# Designing a helical minibinder against Vibrio MshA

A protein surface rich in serine and threonine poses an awkward chemical problem. Its hydroxyl groups are already satisfied by water, so a binder that covers them must replace those hydrogen bonds while also fitting the nonpolar side chains and scattered charges nearby. The strands and loops of MSHA biogenesis protein MshA, from Vibrio, presented such a site to a 69-residue minibinder. All structures and binding outcomes here were predicted by computation, with no affinity measurements behind them.

Target sequence: SLQGLKGAMQGAAGIVYGKAAIDGKDSISDRSATINLGSNNVVKLMNGYPQGNEDGIAKAVSGLEDDWSAVSGSGGTNATSISYSFKGYTSATTEKCSVSYTMVASASEPTIIVNKCN

Starting binder: SELERLLREFEGNNPDFVRLVREVLEGVRRGEITPEEAEDVLRALRSQAKANGKEAERIVEVLERELSQ

The binder met the target mainly through its second and third helices. Each mutant was made from the best design so far and compared with it.

## 1. Glu23 and Gln48

The binder's glutamate 23 was changed to isoleucine and glutamine 48 to arginine. Glu23, in helix 2, had touched target Ala107 and hydrogen-bonded through its backbone to Ser106. Gln48, in helix 3, had hydrogen-bonded to target Ser81 and rested against Glu95 and Ser100.

Computed binding went down sharply. No reliable pose emerged, and this pair alone could not show which substitution was responsible.

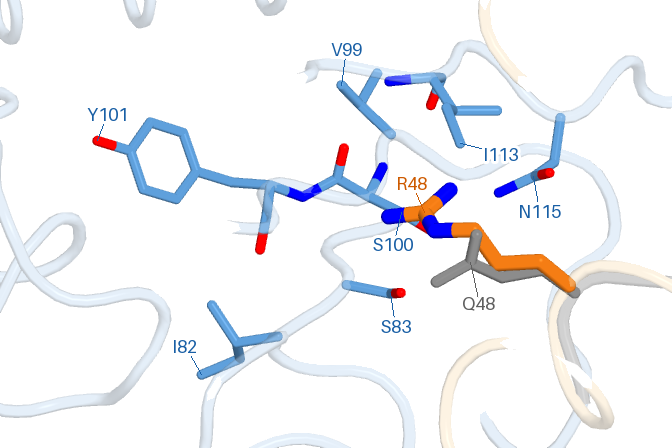
Glutamine 48 to arginine, overlaid on the earlier pose near target Ser100, Ile113 and Asn115, with the old side chain gray, the new one orange and target residues blue. Each close-up shows one of several predicted models, with close polar atoms joined by dashes; the text counts only contacts that most of the models share.

## 2. Asp16 and Phe17

In helix 2, aspartate 16 went to alanine and phenylalanine 17 to serine. Both had lain against target Ile113, and Asp16 had formed a salt bridge with target Lys6.

The mutant was expected to be a far weaker binder and could not be placed with confidence. Losing a charge pair and an aromatic cover for Ile113 together was a plausible cause.

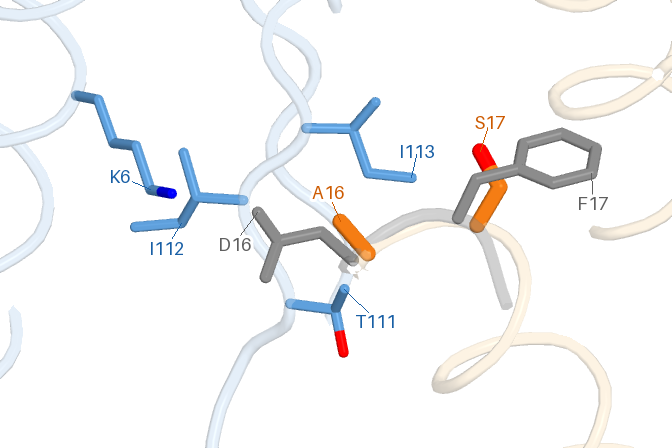
Aspartate 16 to alanine and phenylalanine 17 to serine, overlaid on the earlier pose near target Lys6 and Ile113.

## 3. Arg19 and Asp40

This mutant combined arginine 19 to phenylalanine with aspartate 40 to asparagine. Arg19 had only grazed target Thr111, whereas Asp40, in helix 3, had hydrogen-bonded to the backbone and side chain of target Thr80.

The predicted effect was strongly negative, leaving the pose uncertain. An amide accepts hydrogen bonds less strongly than a carboxylate, which may have mattered, although the new phenylalanine could also have contributed.

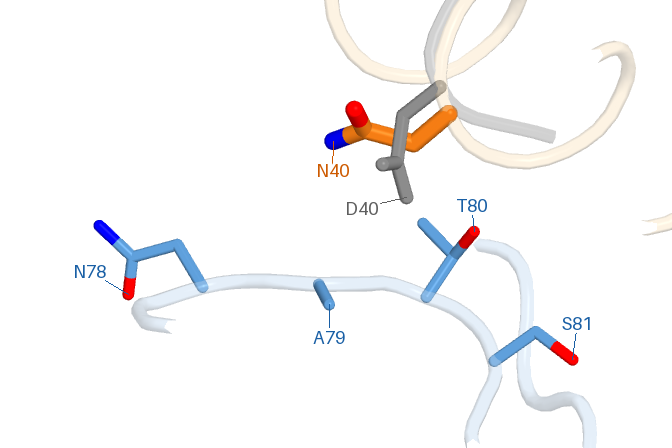
Aspartate 40 to asparagine, overlaid on the earlier pose near target Ala79 and Thr80.

## 4. Arg19

Arginine 19, at the rim of the interface by target Thr111, was changed to lysine.

Computed binding stayed about the same, and the starting design was retained. Lys19 formed a salt bridge with target Glu109, but an exposed charge pair competes with water and probably offered little net gain.

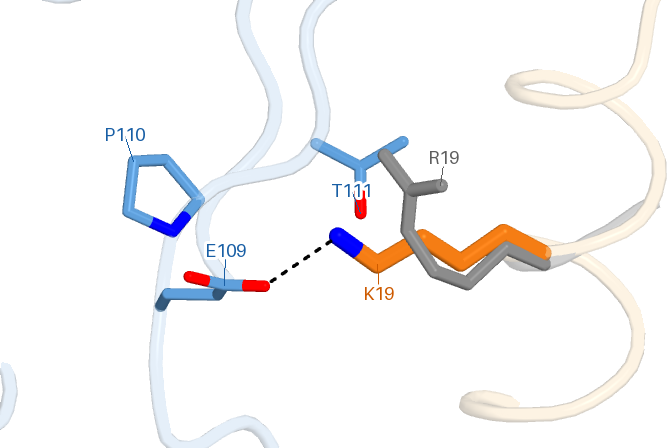
Arginine 19 to lysine, beside target Glu109, Pro110 and Thr111.

## 5. Asp16 and Glu37

Aspartate 16 to glutamine was paired with glutamate 37 to glycine. The original acids had formed salt bridges with target Lys6 and Arg31, respectively.

The pair was expected to hurt badly, and no dependable complex was obtained. Neither replacement could pair with a positive charge, and glycine may also have loosened helix 3.

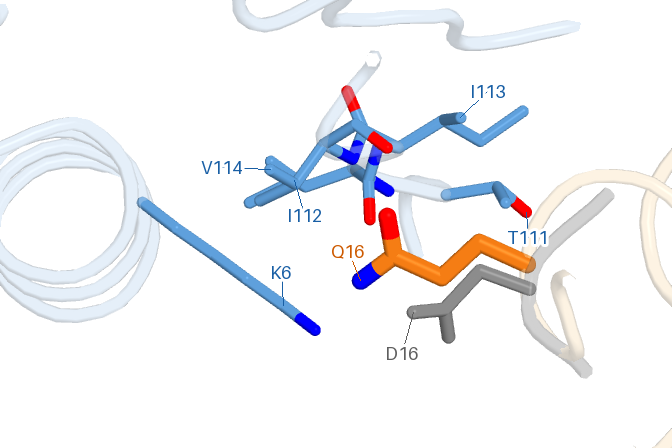
Aspartate 16 to glutamine, overlaid on the earlier pose near target Lys6 and Ile113.

## 6. Phe17 and Glu23

Phenylalanine 17 became leucine and glutamate 23 became alanine. The ring had contacted target Ile113, while the glutamate had sat by target Ser106 and Ala107.

Computed binding fell steeply, with no trustworthy pose. Both side chains were smaller, so lost packing was a possible explanation, though their effects could not be separated.

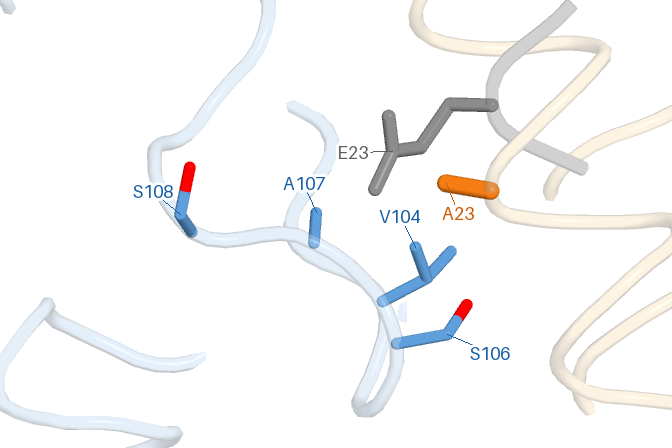
Glutamate 23 to alanine, near target Ser106 and Ala107.

## 7. Leu20 and Glu32

Here leucine 20 went to glutamate and glutamate 32 to phenylalanine. Leu20 had nestled among target Thr102, Thr111 and Ile113, and Glu32, in a binder loop, had touched target Ser106.

A much weaker binder was predicted, and its placement was unresolved. Pressing a carboxylate against a largely nonpolar patch was probably costly; the phenylalanine's share was unknown.

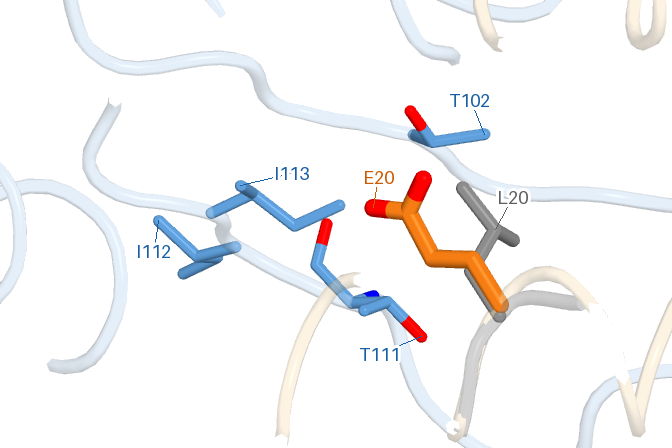
Leucine 20 to glutamate, overlaid on the earlier pose near target Thr102, Thr111 and Ile113.

## 8. Asp16 and Val41

Aspartate 16, the partner of target Lys6, was changed to tyrosine, and valine 41, which had met target Val104, to glutamine.

The predicted effect was large and negative, and no convincing arrangement was found. The mutant gave up a salt bridge and put a polar amide into a hydrophobic contact, either of which could have hurt.

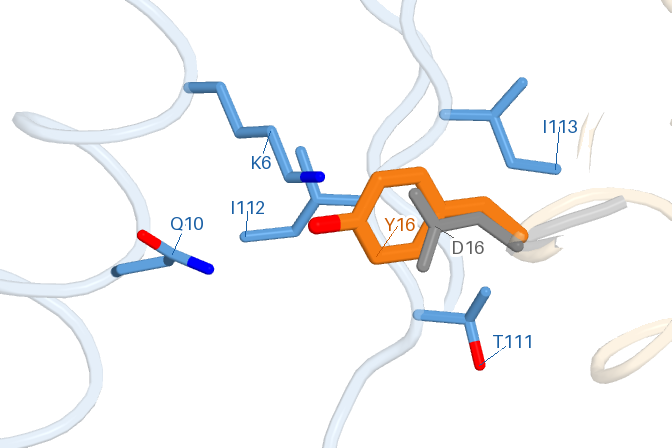
Aspartate 16 to tyrosine, overlaid on the earlier pose near target Lys6, Gln10 and Ile113.

## 9. Leu20 and Glu23

Leucine 20 to threonine came with glutamate 23 to glutamine. Leu20 had covered target Thr102, Thr111 and Ile113, and Glu23 had bordered the target's Ser106 loop.

This mutant was expected to be far weaker and lacked a credible pose. Threonine is shorter than leucine and less suited to a helix, making it a likely but unproven cause.

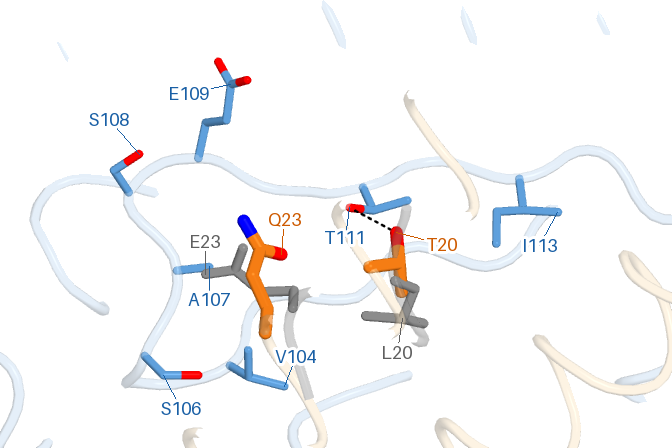
Glutamate 23 to glutamine and leucine 20 to threonine, near target Ser106, Ala107, Thr111 and Ile113.

## 10. Asn13 and Ala44

Asparagine 13, in helix 1, was changed to glutamate, and alanine 44, in helix 3, to histidine. Asn13 had made no lasting target contact, and Ala44 had just brushed target Ser81.

Computed binding went up, and this became the best design so far, carrying both substitutions forward. His44 lay against target Ser74 and Ser81, while Glu13 just reached target Lys116. A polar ring filling space beside the serines may have helped, as may the added charge attraction; neither was tested alone.

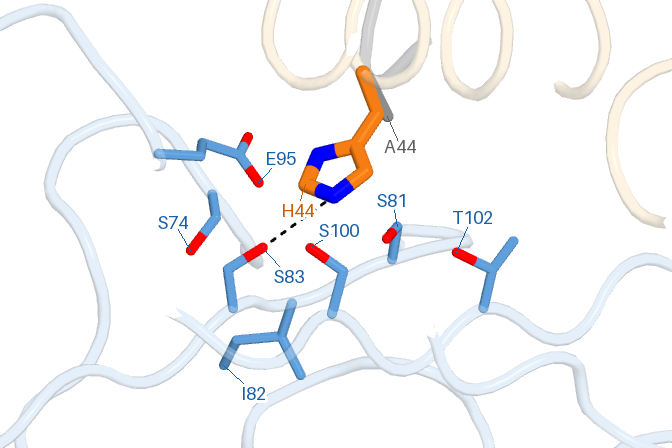
Alanine 44 to histidine, near target Ser74, Ser81 and Thr102.

## 11. Glu37 and Asp40

Glutamate 37 went to leucine and aspartate 40 to threonine. Glu37 had paired with target Arg31, hydrogen-bonded to the Ala105 backbone and packed against Thr80, Val104 and Ala105. Asp40 had held target Thr80 through hydrogen bonds.

The substitutions were expected to hurt greatly, and the pose became unreliable. Removing both carboxylates probably dismantled the polar network on this stretch of helix 3.

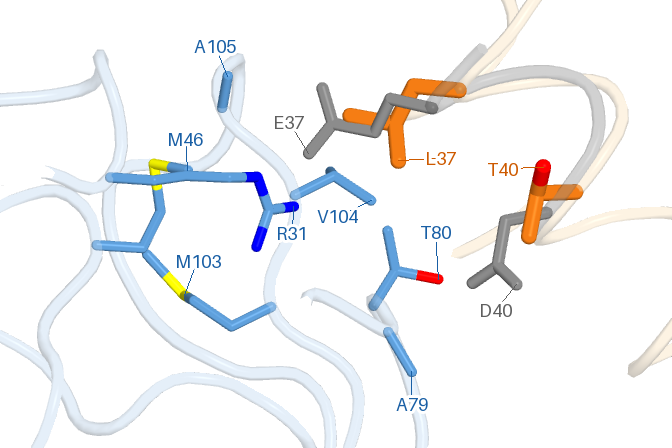
Glutamate 37 to leucine and aspartate 40 to threonine, overlaid on the earlier pose near target Arg31, Thr80 and Ala105.

## 12. Gln48

Glutamine 48, now resting against target Ser100, was changed to arginine on its own.

Computed binding dropped a long way, with no well-defined complex. A long, charged side chain apparently did not fit against the target's strands here. This substitution could have been enough to explain mutant 1.

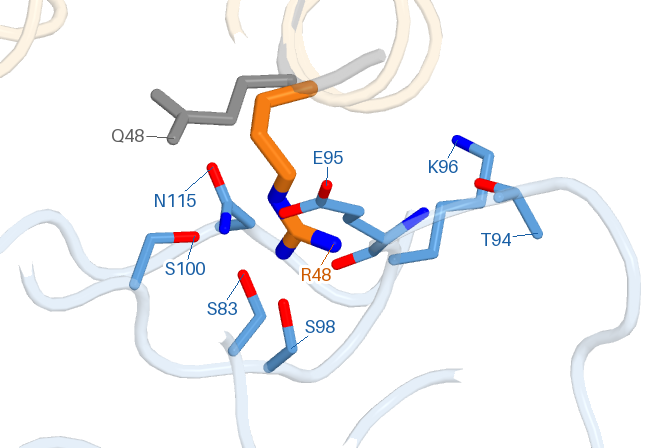
Glutamine 48 to arginine, overlaid on the earlier pose near target Glu95, Lys96 and Ser100.

## 13. Glu23 and Glu32

Glutamate 23 became aspartate and glutamate 32 became glutamine. Both had touched target Ser106, and Glu23 had also hydrogen-bonded to it and to the Ala107 backbone.

The predicted effect was negative. Asp23 touched Ala107 and made a backbone hydrogen bond to Ser106, and Gln32 still met Ser106. Elsewhere, binder Asn14 lost its hydrogen bond to the target's Val114 backbone, and binder Glu37 lost its Val104 contact and its bond to Ala105. These distant losses suggested a shift of the whole binder.

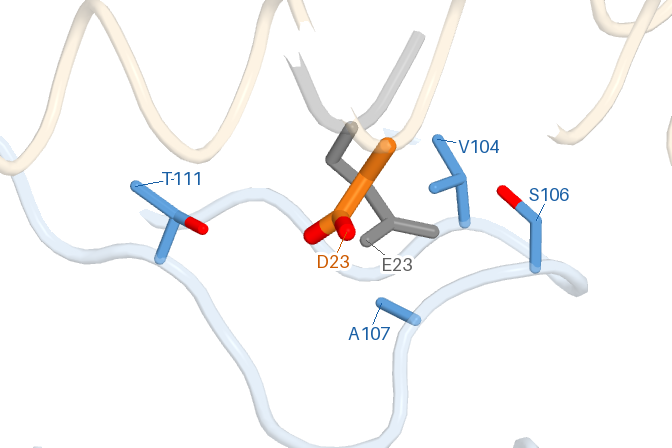
Glutamate 23 to aspartate, near target Ser106 and Ala107.

## 14. Asn14 and Glu37

Asparagine 14 to leucine was combined with glutamate 37 to tyrosine. Asn14, in a loop, had hydrogen-bonded to the target's Val114 backbone, and Glu37 had engaged target Arg31 and Ala105.

The mutant was expected to bind far more weakly and had no secure placement. Leucine's side chain cannot hydrogen-bond and tyrosine lacks the charge, so anchors at both ends of the site were probably lost.

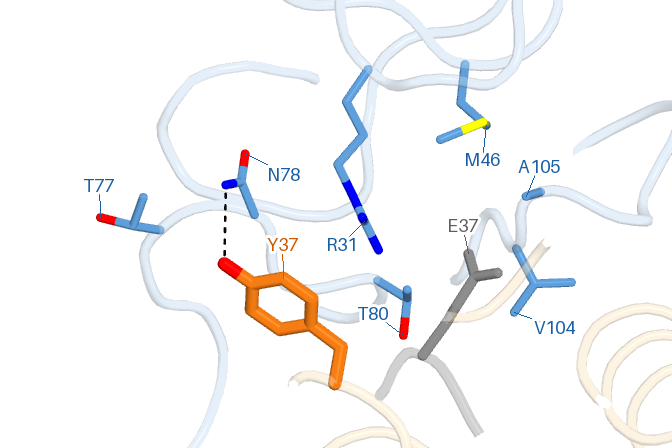
Glutamate 37 to tyrosine, near target Arg31, Thr80 and Ala105.

## 15. His44

Histidine 44, lying against target Ser74 and Ser81, was changed to tyrosine.

Computed binding went down heavily, and the pose was left in doubt. Since alanine and histidine had both been accommodated, the larger ring may have exceeded the available space.

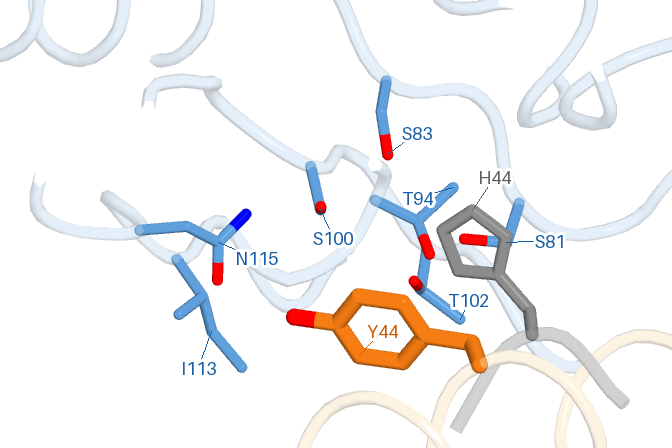
Histidine 44 to tyrosine, near target Ser81, Ser100 and Thr102.

## 16. Glu23

Glutamate 23 was changed to isoleucine, this time alone. It had packed against target Ser106 and Ala107 and hydrogen-bonded to both.

The substitution was expected to help and was kept in the new best design so far. Ile23 retained only the Ala107 contact. Binder Arg19 gained a hydrogen bond to the target's Pro110 backbone, and binder Ile33 traded target Val104 for Ala105. Nonpolar packing may have been worth more here than exposed hydrogen bonds. In mutant 1, Arg48 had probably masked this benefit.

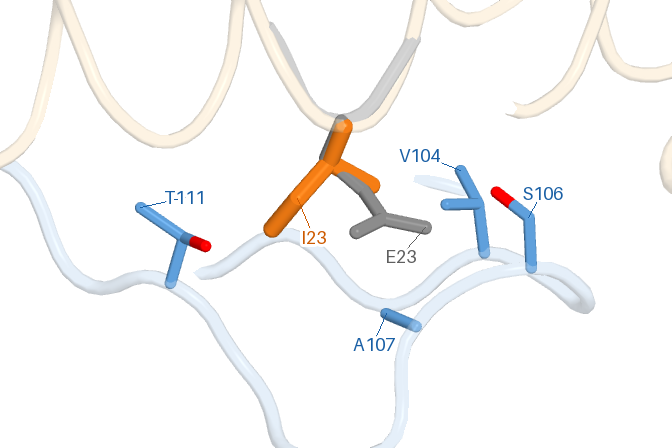
Glutamate 23 to isoleucine, near target Val104, Ser106 and Ala107.

## 17. Glu37

Glutamate 37, paired with target Arg31 and hydrogen-bonded to the Ala105 backbone, was changed to methionine.

The predicted effect was severely negative, with no reliable pose. Methionine offers similar reach without the carboxylate, so packing alone seemed insufficient. This agreed with the mutants carrying glycine, leucine or tyrosine here.

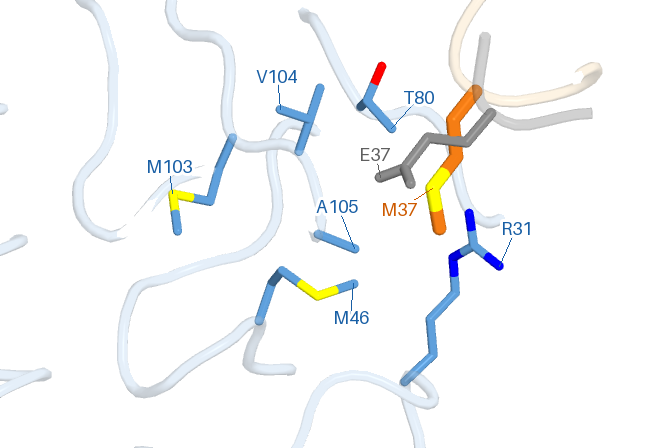
Glutamate 37 to methionine, near target Arg31, Met46 and Ala105.

## 18. Asp40

Aspartate 40 was lengthened to glutamate. It had packed against target Thr80 and hydrogen-bonded to its backbone and hydroxyl.

A far weaker binder was expected. Glu40 touched target Ala79 and Thr80 and kept the backbone bond, but lost the hydroxyl bond. Binder Gln48 gained a hydrogen bond to target Ser100, while binder Asp16, Phe17 and Glu37 lost packing against target Ile112, Ile113 and Val104, respectively. With the charge unchanged, the extra methylene had probably displaced the binder.

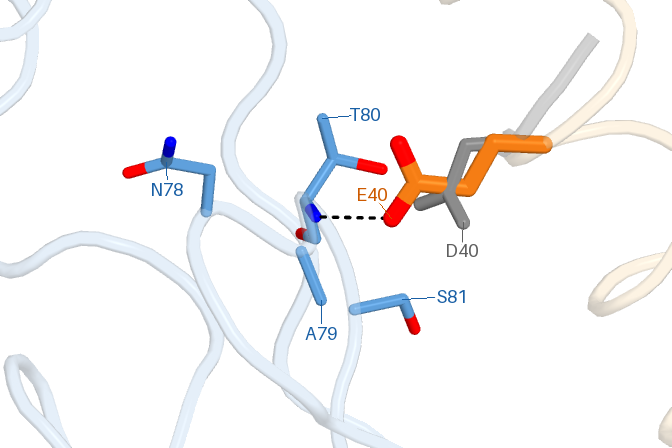
Aspartate 40 to glutamate, near target Ala79 and Thr80.

## 19. Val18 and Gln48

Valine 18 went to alanine and glutamine 48 to isoleucine. Val18, in helix 2, had made no persistent target contact; Gln48 had hydrogen-bonded to target Ser81 and touched Ser100.

Computed binding rose, and both substitutions were kept. Ala18 stayed clear of the target, while Ile48 packed against target Ser100 and Ile113. Binder Val41 gained contact with target Thr80, and binder Ile23 gained a backbone hydrogen bond to Ser106, although binder Arg19 lost its links to target Glu109 and Pro110. A compact hydrophobe probably suited position 48 better than glutamine or arginine, but an indirect contribution from Ala18 could not be excluded.

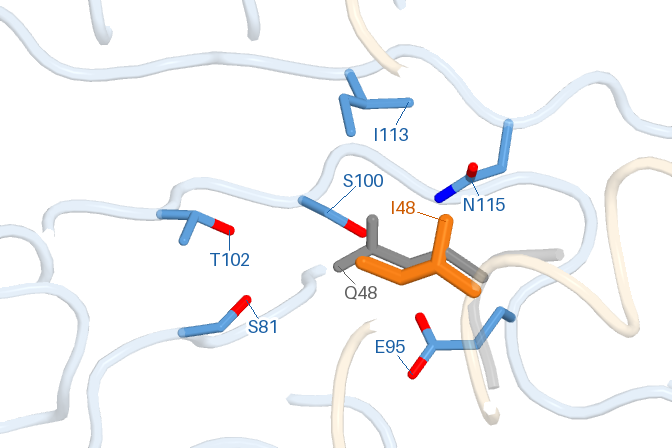
Glutamine 48 to isoleucine, near target Ser81, Ser100 and Ile113.

## What MshA asked of a binder

Mutant 19 was the best design overall, with a confidently modelled interface, and was expected to be a much stronger binder than the start. It carried the new residues Glu13, Ala18, Ile23, His44 and Ile48, with Glu13 now forming a salt bridge to target Lys116.

Final binder: SELERLLREFEGENPDFARLVRIVLEGVRRGEITPEEAEDVLRHLRSIAKANGKEAERIVEVLERELSQ

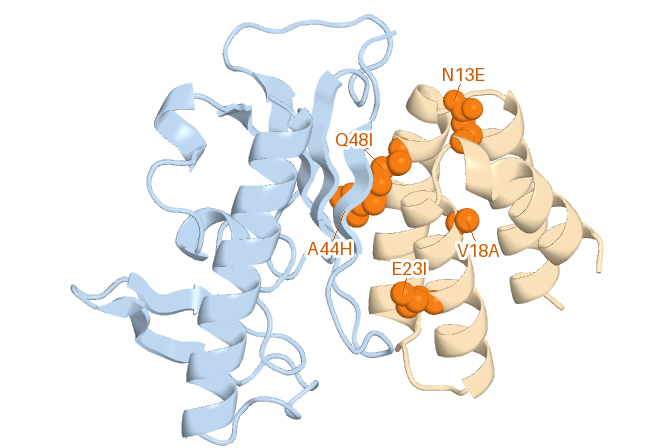
The final complex, with the target pale blue, the binder pale orange and the side chains that differ from the start as orange spheres.

The predictions favored nonpolar binder side chains over the target's nonpolar patches: Phe17, Leu20 and Ile48 around target Ile113, Val41 against Val104, and Ile23 against Ala107. Around these they favored well-placed polar anchors, most clearly binder Glu37 facing target Arg31 and the short Asp40 facing Thr80. Binder Asp16 at target Lys6 and Asn14 at the Val114 backbone also appeared worth keeping, though they, like positions 17, 20 and 41, were changed only in pairs.

The predictions argued against removing the charge at binder position 37, lengthening the acid at 40, enlarging histidine 44 to tyrosine, or placing arginine at 48. They gave little reward for an exposed salt bridge from position 19, favoring instead close nonpolar packing framed by carboxylates of the proper reach.